Q: A phenylalanine on a helix of the target, phosphoglycerate mutase from Gordonia, faces a helical minibinder.

The target sequence is: MQIITAGRAGPNRSVRFGGDAPLDERGRRDIEALAASVAGPVTRCGPEAATRETARLLGGRPDVDDALRTLDVGSWAGSTPEEIDPRDLATFFTDPAARPHGGESVEVFVRRVHAWRDHHDTAMASIVVAMPVAQALLCDDPARYFGIEVRPAAAYLWSRP

The starting binder is: SDDEEILDEIKKAARELLKEVKDMSEDELEELYAKIVKTLETLIEDVDDDDDDSKILAKALKILKMRYESEKISIRDTLIAFLRIVTNYLFNI

Predicted complex (target, then binder):
């Protein structure tokens, strides 16, 4: 399976948790540059605006799959990190089982994404997903999730062990 | 493009530090905390006021200081959480 990460979205999504911003101008250019090196059609994508735009720019007609949606940050959506209780931030980023925001824990998120992967034919698939979903697909253990390195507008290979 | 290089360098440094933080002594962690605070303060002074990098660096510094000052969180957990926010949230743009 080829995993393609969505291009950079704007404006400055990284300042607040959550959101559904479209690709910015750099994100669009980066995906257009990536298109020359991506093999095969995109068959599925996540539902986010930047994710869907990335799939369209790659020339595919993917099915939008809600099971490939990014991590649900619950009540943190729209908040900046400094607006959140420091203990809750530390708990989420150090304990994969914790859900201080009331959304998905890292464990639940990784299991949801792995359940999708286990029930789909991945041998010839190319998919476009948000970066957190790519991290979940590439990690074998939720405890390793935050250590999985991914970049925007990049392609990764995953093979069933 | 210069803004992207600075953020990429910070992200790379944060990933390298994450490999070491679990094995550092508390004295080494205190020294690392002080070094990160000083580095961020210096970078904020050198960055143009009107770009997103200045805002991101100011947020990073505020987050780090708030978490350490709470005293309810260990210095190790503070640094791990901060470096993971940097690598997984602030600089995945």
């Amino acid at each position: 399976m080829q995993i393609i990460t969505a291009g950079r979205a704007g404006p400055n999504r990284s300042v607040r948790f959550g959101g559904d911003a479209p690709l910015d101008e750099r994100g669009r250019r980066d995906i257009e540059a990536l298109a020359a090196s991506v093999a095969g059609p995109v068959t599925r994508c996540g539902p986010e605006a930047a994710t869907r735009e990335t799939a369209r720019l790659l020339g595919g007609r993917p099915d939008v799959d809600d099971a490939l949606r990014t991590l649900d940050v619950g009540s943190w959506a729209g908040s900046t990190p400094e607006e959140i209780d420091p203990r809750d931030l530390a708990t989420f980023f150090t304990d994969p089982a914790a859900r201080p925001h009331g959304g998905e824990s890292v464990e639940v998120f990784v299991r949801r994404v792995h359940a999708w992967r286990d029930h789909h034919d991945t041998a010839m698939a190319s998919i476009v997903v948000a970066m957190p979903v790519a991290q979940a697909l590439l990690c074998d253990d939720p405890a390793r999730y935050f250590g999985i390195e991914v970049r925007p507008a990049a392609a990764y290979l995953w093979s069933r062990p | 493009s210069d803004d992207e290089e600075i953020l990429d360098e910070i992200k790379k440094a944060a990933r390298e530090l994450l490999k070491e933080v679990k094995d550092m002594s508390e004295d080494e962690l205190e020294e690392l905390y002080a070094k990160i605070v000083k580095t961020l303060e210096t970078l904020i002074e050198d960055v143009d006021d009107d770009d997103d990098d200045s805002k991101i660096l100011a947020k990073a510094l505020k987050i780090l200081k708030m978490r350490y000052e709470s005293e309810k969180i260990s210095i190790r957990d503070t640094l791990i959480a901060f470096l993971r926010i940097v690598t997984n949230y602030l600089f995945n743009i």

How are the two arranged?

A: The binder's fourth helix lies against that residue, the target's Phe93, while its third runs past the target's Pro81 and Glu82. These structures and all the outcomes come from computation, with nothing measured. Each variant is compared with the working design, the best so far. Substituted residues are the binder's, and the residues they touch are the target's.

Q: What about tryptophan in place of Glu4, tyrosine in place of Met66 and glutamine in place of Asp77? Glu4 forms salt bridges with Arg8 and Arg26, Met66 rests on Glu82, and Asp77 grazes Thr94.

A: The variant is a poorer predicted binder. The pose shifts: Trp4 lies against both arginines and Pro152, Tyr66 has no lasting partner, and Gln77 brushes Ala90. Lost charge pairing may contribute, but no substitution is isolated.

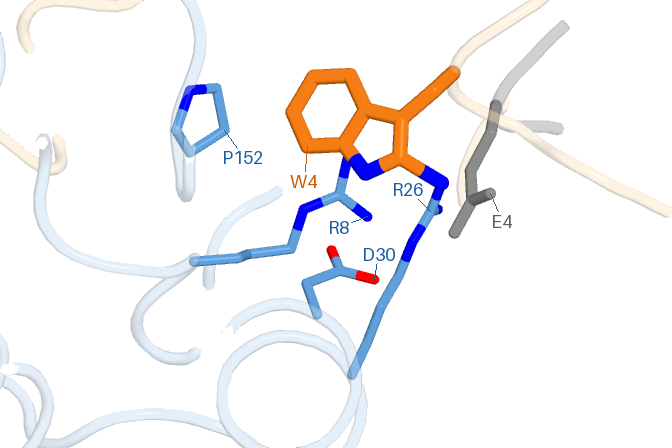
Tryptophan in place of Glu4 near Arg8, Arg26 and Pro152, with the old side chain gray, the new one orange and target residues blue. Each close-up shows one of several predicted models, with close polar atoms joined by dashes; the description keeps to bonds found in a majority of the models.

Q: And isoleucine in place of Asn92, which touches Met131?

A: That is predicted to weaken binding. Ile92 only skims Ser14 and Arg16, and the binder moves, taking its Tyr89 off the target's Phe17. The branched side chain may fit this spot poorly.

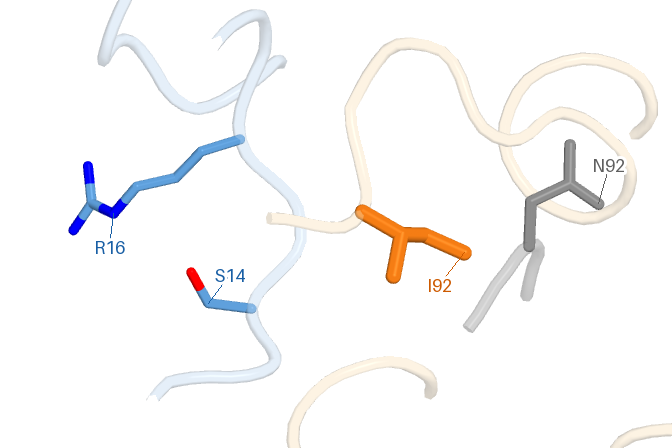
Isoleucine in place of Asn92 near Ser14 and Arg16, with the old binder overlaid on the new pose.

Q: Take glycine in place of Lys72, phenylalanine in place of Asn88 and leucine in place of Ile93. Lys72 leans on Arg87, and Ile93 grazes Arg8, Asn12 and Arg26. Asn88 sits against Phe146, hydrogen-bonding to its backbone and to Gln135.

A: Together they are computed to be strongly unfavorable. In a shifted pose, Gly72 loses contact, Phe88 meets Phe17 and Leu93 meets Val15. The missing hydrogen bonds are one possible cause.

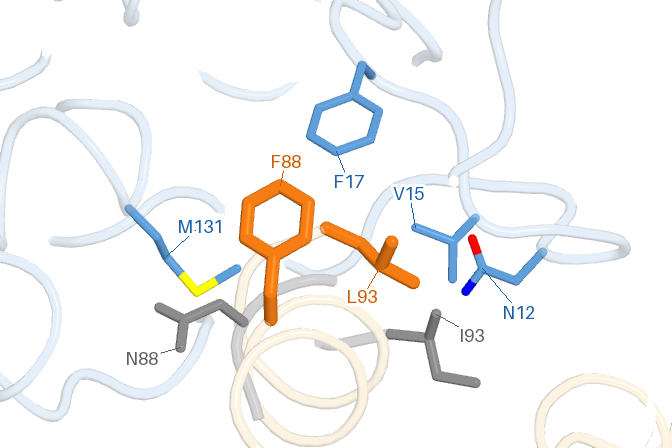
Leucine in place of Ile93 and phenylalanine in place of Asn88 near Val15 and Phe17, with the old binder overlaid on the new pose.

Q: What about aspartate in place of Ser70, a loop residue with no regular partner?

A: This is predicted to stabilize the complex and joins the working design. Asp70 just reaches Pro86, and the binder's Ile85 gains contact with the target's Leu89. The nearby Arg87 may welcome a negative charge, though these contacts don't establish that.

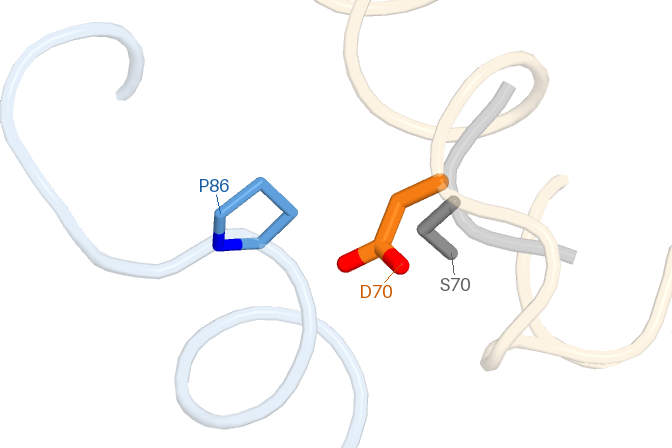
Aspartate in place of Ser70, beside Pro86.

Q: And phenylalanine in place of Asn88 alone, replacing the partner of Gln135 and Phe146?

A: It is a much poorer predicted binder, with no reliable placement on the target. The ring cannot make the amide's hydrogen bonds, which probably help anchor this design.

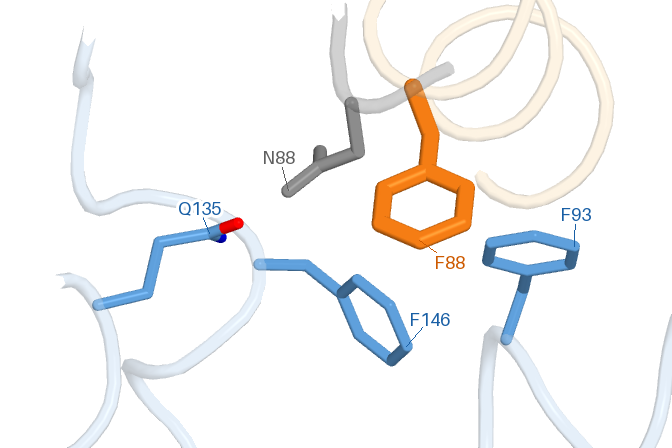
Phenylalanine in place of Asn88, with Phe93, Gln135 and Phe146.

Q: Suppose that substitution comes with methionine in place of Leu7 and asparagine in place of Arg84. Leu7 brushes Arg13; Arg84 lies against Phe93 and Phe146 and hydrogen-bonds to the Phe93 backbone.

A: The set is predicted to destabilize the complex greatly, and the pose is again too uncertain to read. Phe88 alone does similar harm, so the roles of the others are unclear.

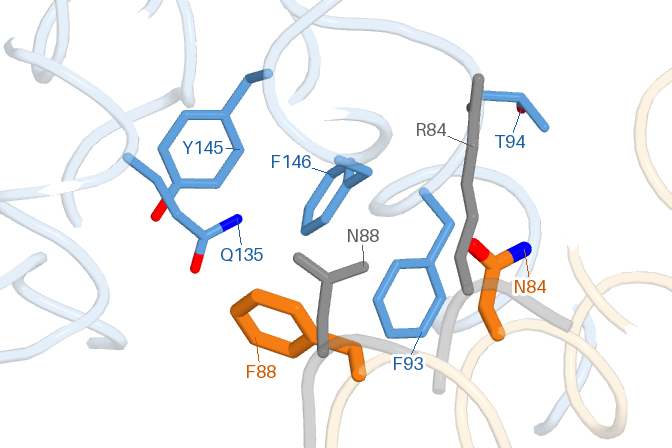
Phenylalanine in place of Asn88 and asparagine in place of Arg84, with Phe93, Gln135 and Phe146.

Q: What does asparagine in place of Arg84 do by itself, at that contact with Phe93 and Phe146?

A: It is computed to be unfavorable. Asn84 still touches Phe93 but loses the hydrogen bond and Phe146. In this setting, the shorter side chain apparently falls short of them.

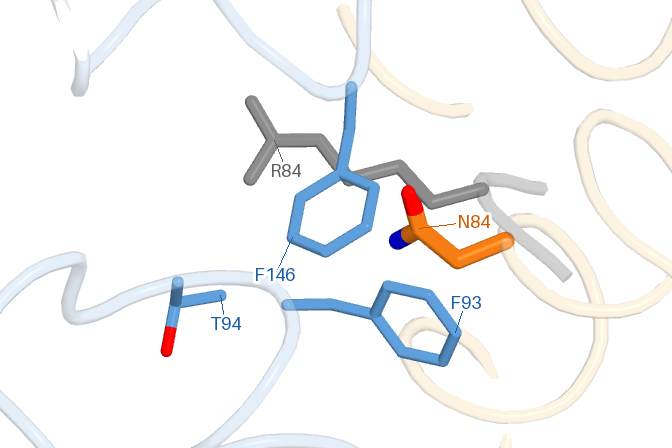
Asparagine in place of Arg84, with Phe93, Thr94 and Phe146.

Q: How about lysine in place of Phe91, which has no consistent target contact?

A: Binding is predicted to weaken sharply. Lys91 merely grazes Val150, while the binder's Lys62 leaves Glu82 and its Arg67 leaves Ala90. Here the lysine may give up hydrophobic bulk without finding a polar partner in return.

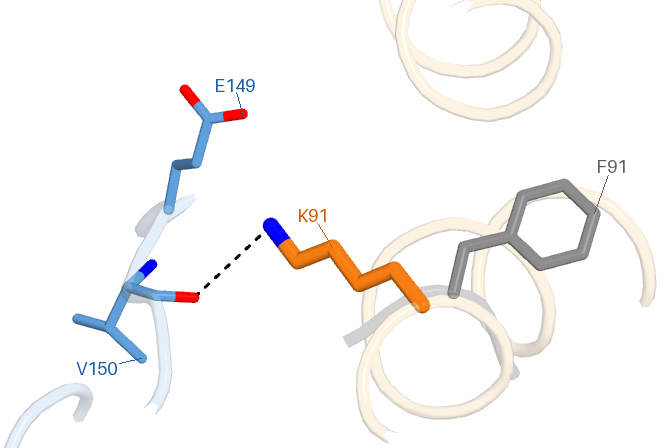
Lysine in place of Phe91, near Glu149 and Val150.

Q: And glycine in place of Lys72 alone, where the lysine rests on Arg87?

A: The result is a poorer predicted binder. Gly72 loses that contact and the binder's Ile73 leaves Pro86, although its Glu71 gains a salt bridge with Arg87. Glycine may loosen the loop as well as remove packing.

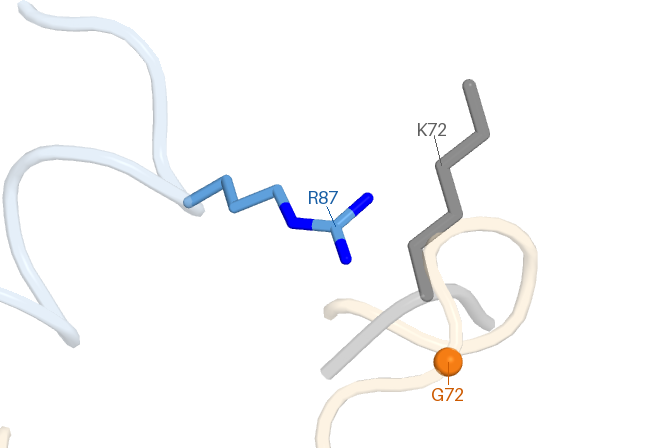
Glycine in place of Lys72, beside Arg87.

Q: What about leucine in place of Ile85, which contacts Leu89 and Phe93?

A: This is predicted to strengthen binding and is carried forward. Leu85 touches Pro81 and Phe93, and the binder's Ala81 also reaches Phe93. Leucine branches farther from the backbone, which may suit both the helix and this hydrophobic patch.

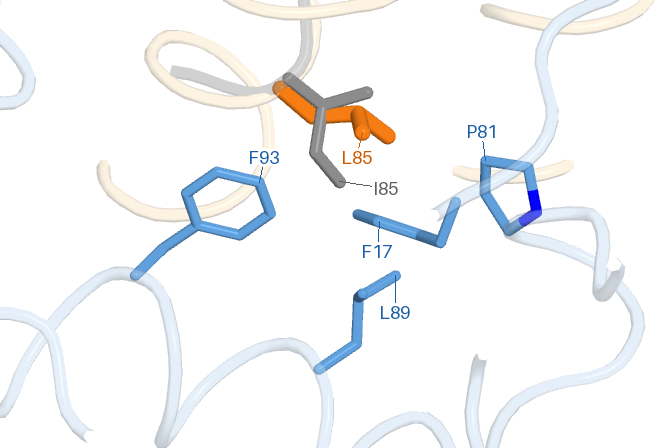
Leucine in place of Ile85, among Phe17, Pro81, Leu89 and Phe93.

Q: With Leu85 present, how does phenylalanine in place of Asn88 fare? The asparagine still bonds to Gln135 and Phe146.

A: It is computed to be highly unfavorable. The ring settles against Phe17 and Phe93, but that aromatic contact seems not to repay the lost hydrogen bonds here.

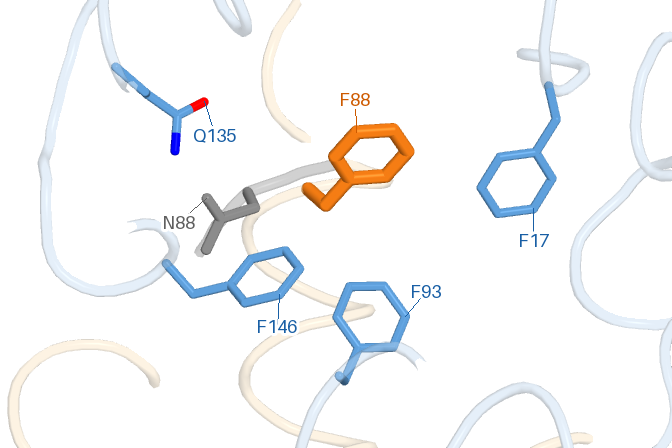
Phenylalanine in place of Asn88, with Phe17, Phe93, Gln135 and Phe146.

Q: Consider tyrosine in place of Asp53, methionine in place of Thr87 and isoleucine in place of Asn88. Asp53 forms a salt bridge with Arg13, Thr87 skims Phe146, and Asn88 has its usual hydrogen bonds.

A: This is a far poorer predicted binder, and no dependable pose emerges. Losing both the salt bridge and the amide may be responsible, but their shares can't be separated.

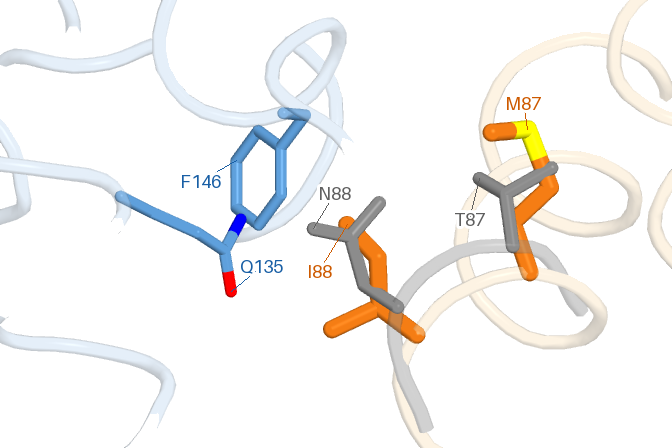
Isoleucine in place of Asn88 and methionine in place of Thr87, with Gln135 and Phe146.

Q: What about glutamate in place of Asp8, phenylalanine in place of Arg67 and lysine in place of Phe91? Asp8 pairs with Arg151, Arg67 touches Leu89, and Phe91 still lacks a partner.

A: The combination is predicted to stabilize the complex, and all three enter the working design. Glu8 loses the salt bridge, but Phe67 covers Pro86, Leu89 and Ala90, a nonpolar surface suited to a ring. Lys91 now lies against Met131 and hydrogen-bonds to Gln135. Given its earlier result, its effect seems to depend on its surroundings, and no single substitution can take the credit.

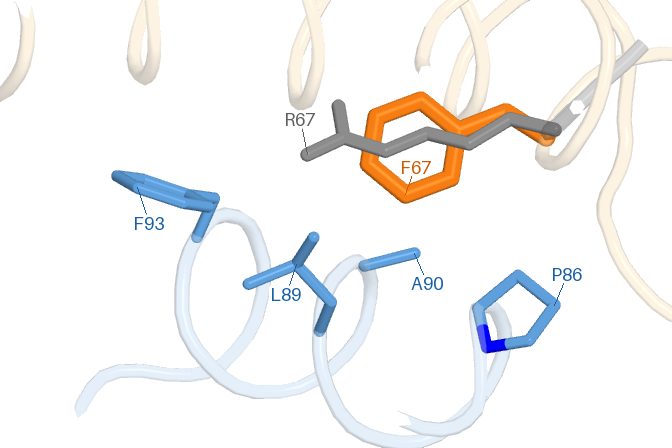
Phenylalanine in place of Arg67, with Pro86, Leu89, Ala90 and Phe93.

Q: And asparagine in place of both Asp77 and Arg84, with phenylalanine in place of Asn88? Asp77 touches Thr94, Arg84 holds Phe93 and Phe146, and Asn88 bonds to Gln135 and Phe146.

A: Predicted binding is about unchanged, and the working design stays. Asn77 keeps Thr94, and this time Asn84 preserves the arginine's contacts, hydrogen bond included. Phe88 nestles among Val15, Phe17, Pro81 and Phe93, and this fuller packing may offset its lost hydrogen bonds.

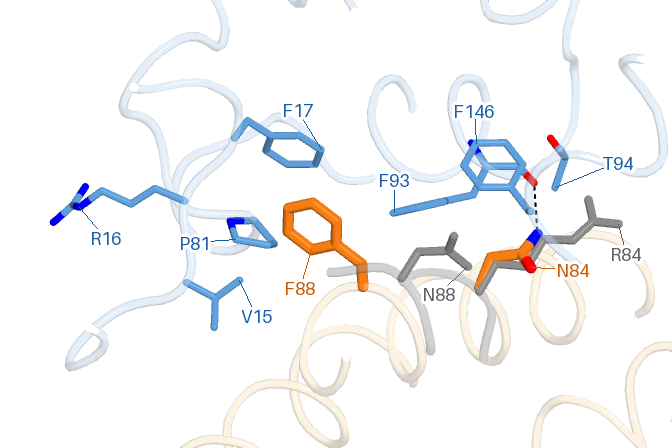
Phenylalanine in place of Asn88 and asparagine in place of Arg84, with Val15, Phe17, Pro81, Phe93 and Phe146.

Q: What about arginine in place of Glu5, which has no regular target contact?

A: It is computed to be roughly neutral and is not kept. Arg5 finds no partner either, which probably explains why reversing the charge matters little.

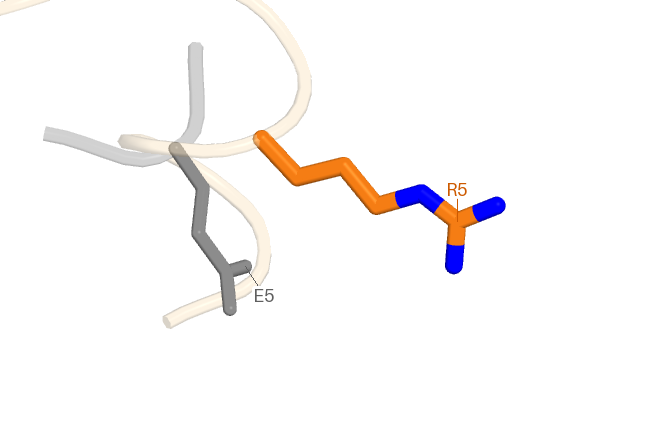
Arginine in place of Glu5, with no target residue close enough to show.

Q: Which design comes out best?

A: The one carrying Glu8, Phe67, Asp70, Leu85 and Lys91. It is a far better predicted binder than the start, with a confidently modelled interface in which Asp70 forms a salt bridge with Arg87.

Its sequence is: SDDEEILEEIKKAARELLKEVKDMSEDELEELYAKIVKTLETLIEDVDDDDDDSKILAKALKILKMFYEDEKISIRDTLIAFLRLVTNYLKNI

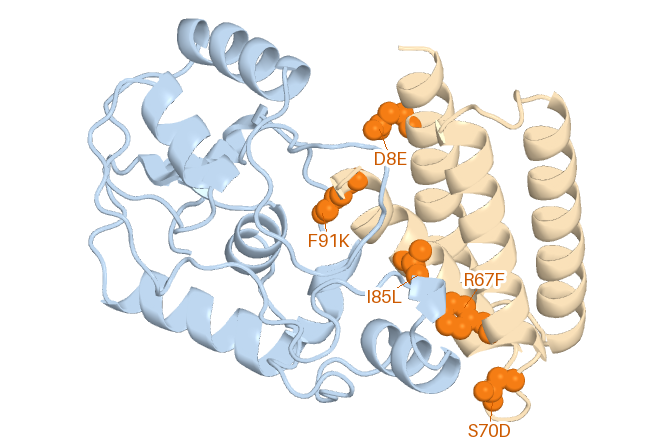
The final complex, with the target pale blue, the binder pale orange and the changed side chains as orange spheres.

Q: What does this target want from a binder?

A: The predictions favor hydrophobic cover for the target's Pro81, Pro86, Leu89, Ala90 and Phe93, supplied by leucine at binder position 85 and, as part of a combination, phenylalanine at 67. Beside that patch they favor hydrogen bonding, from the binder's Arg84 to the Phe93 backbone and from its Asn88 to Gln135 and the Phe146 backbone. Around the edges, the best design keeps complementary charges: its Glu4 faces Arg8 and Arg26, its Lys59 faces Glu82, and its Asp70 faces Arg87.

The predictions argue against glycine at binder position 72, isoleucine at 92, and lysine at 91 without a polar partner. Shortening Arg84 or putting a hydrophobic residue at 88 is also best avoided, since even the most favorable combination containing those changes only breaks even.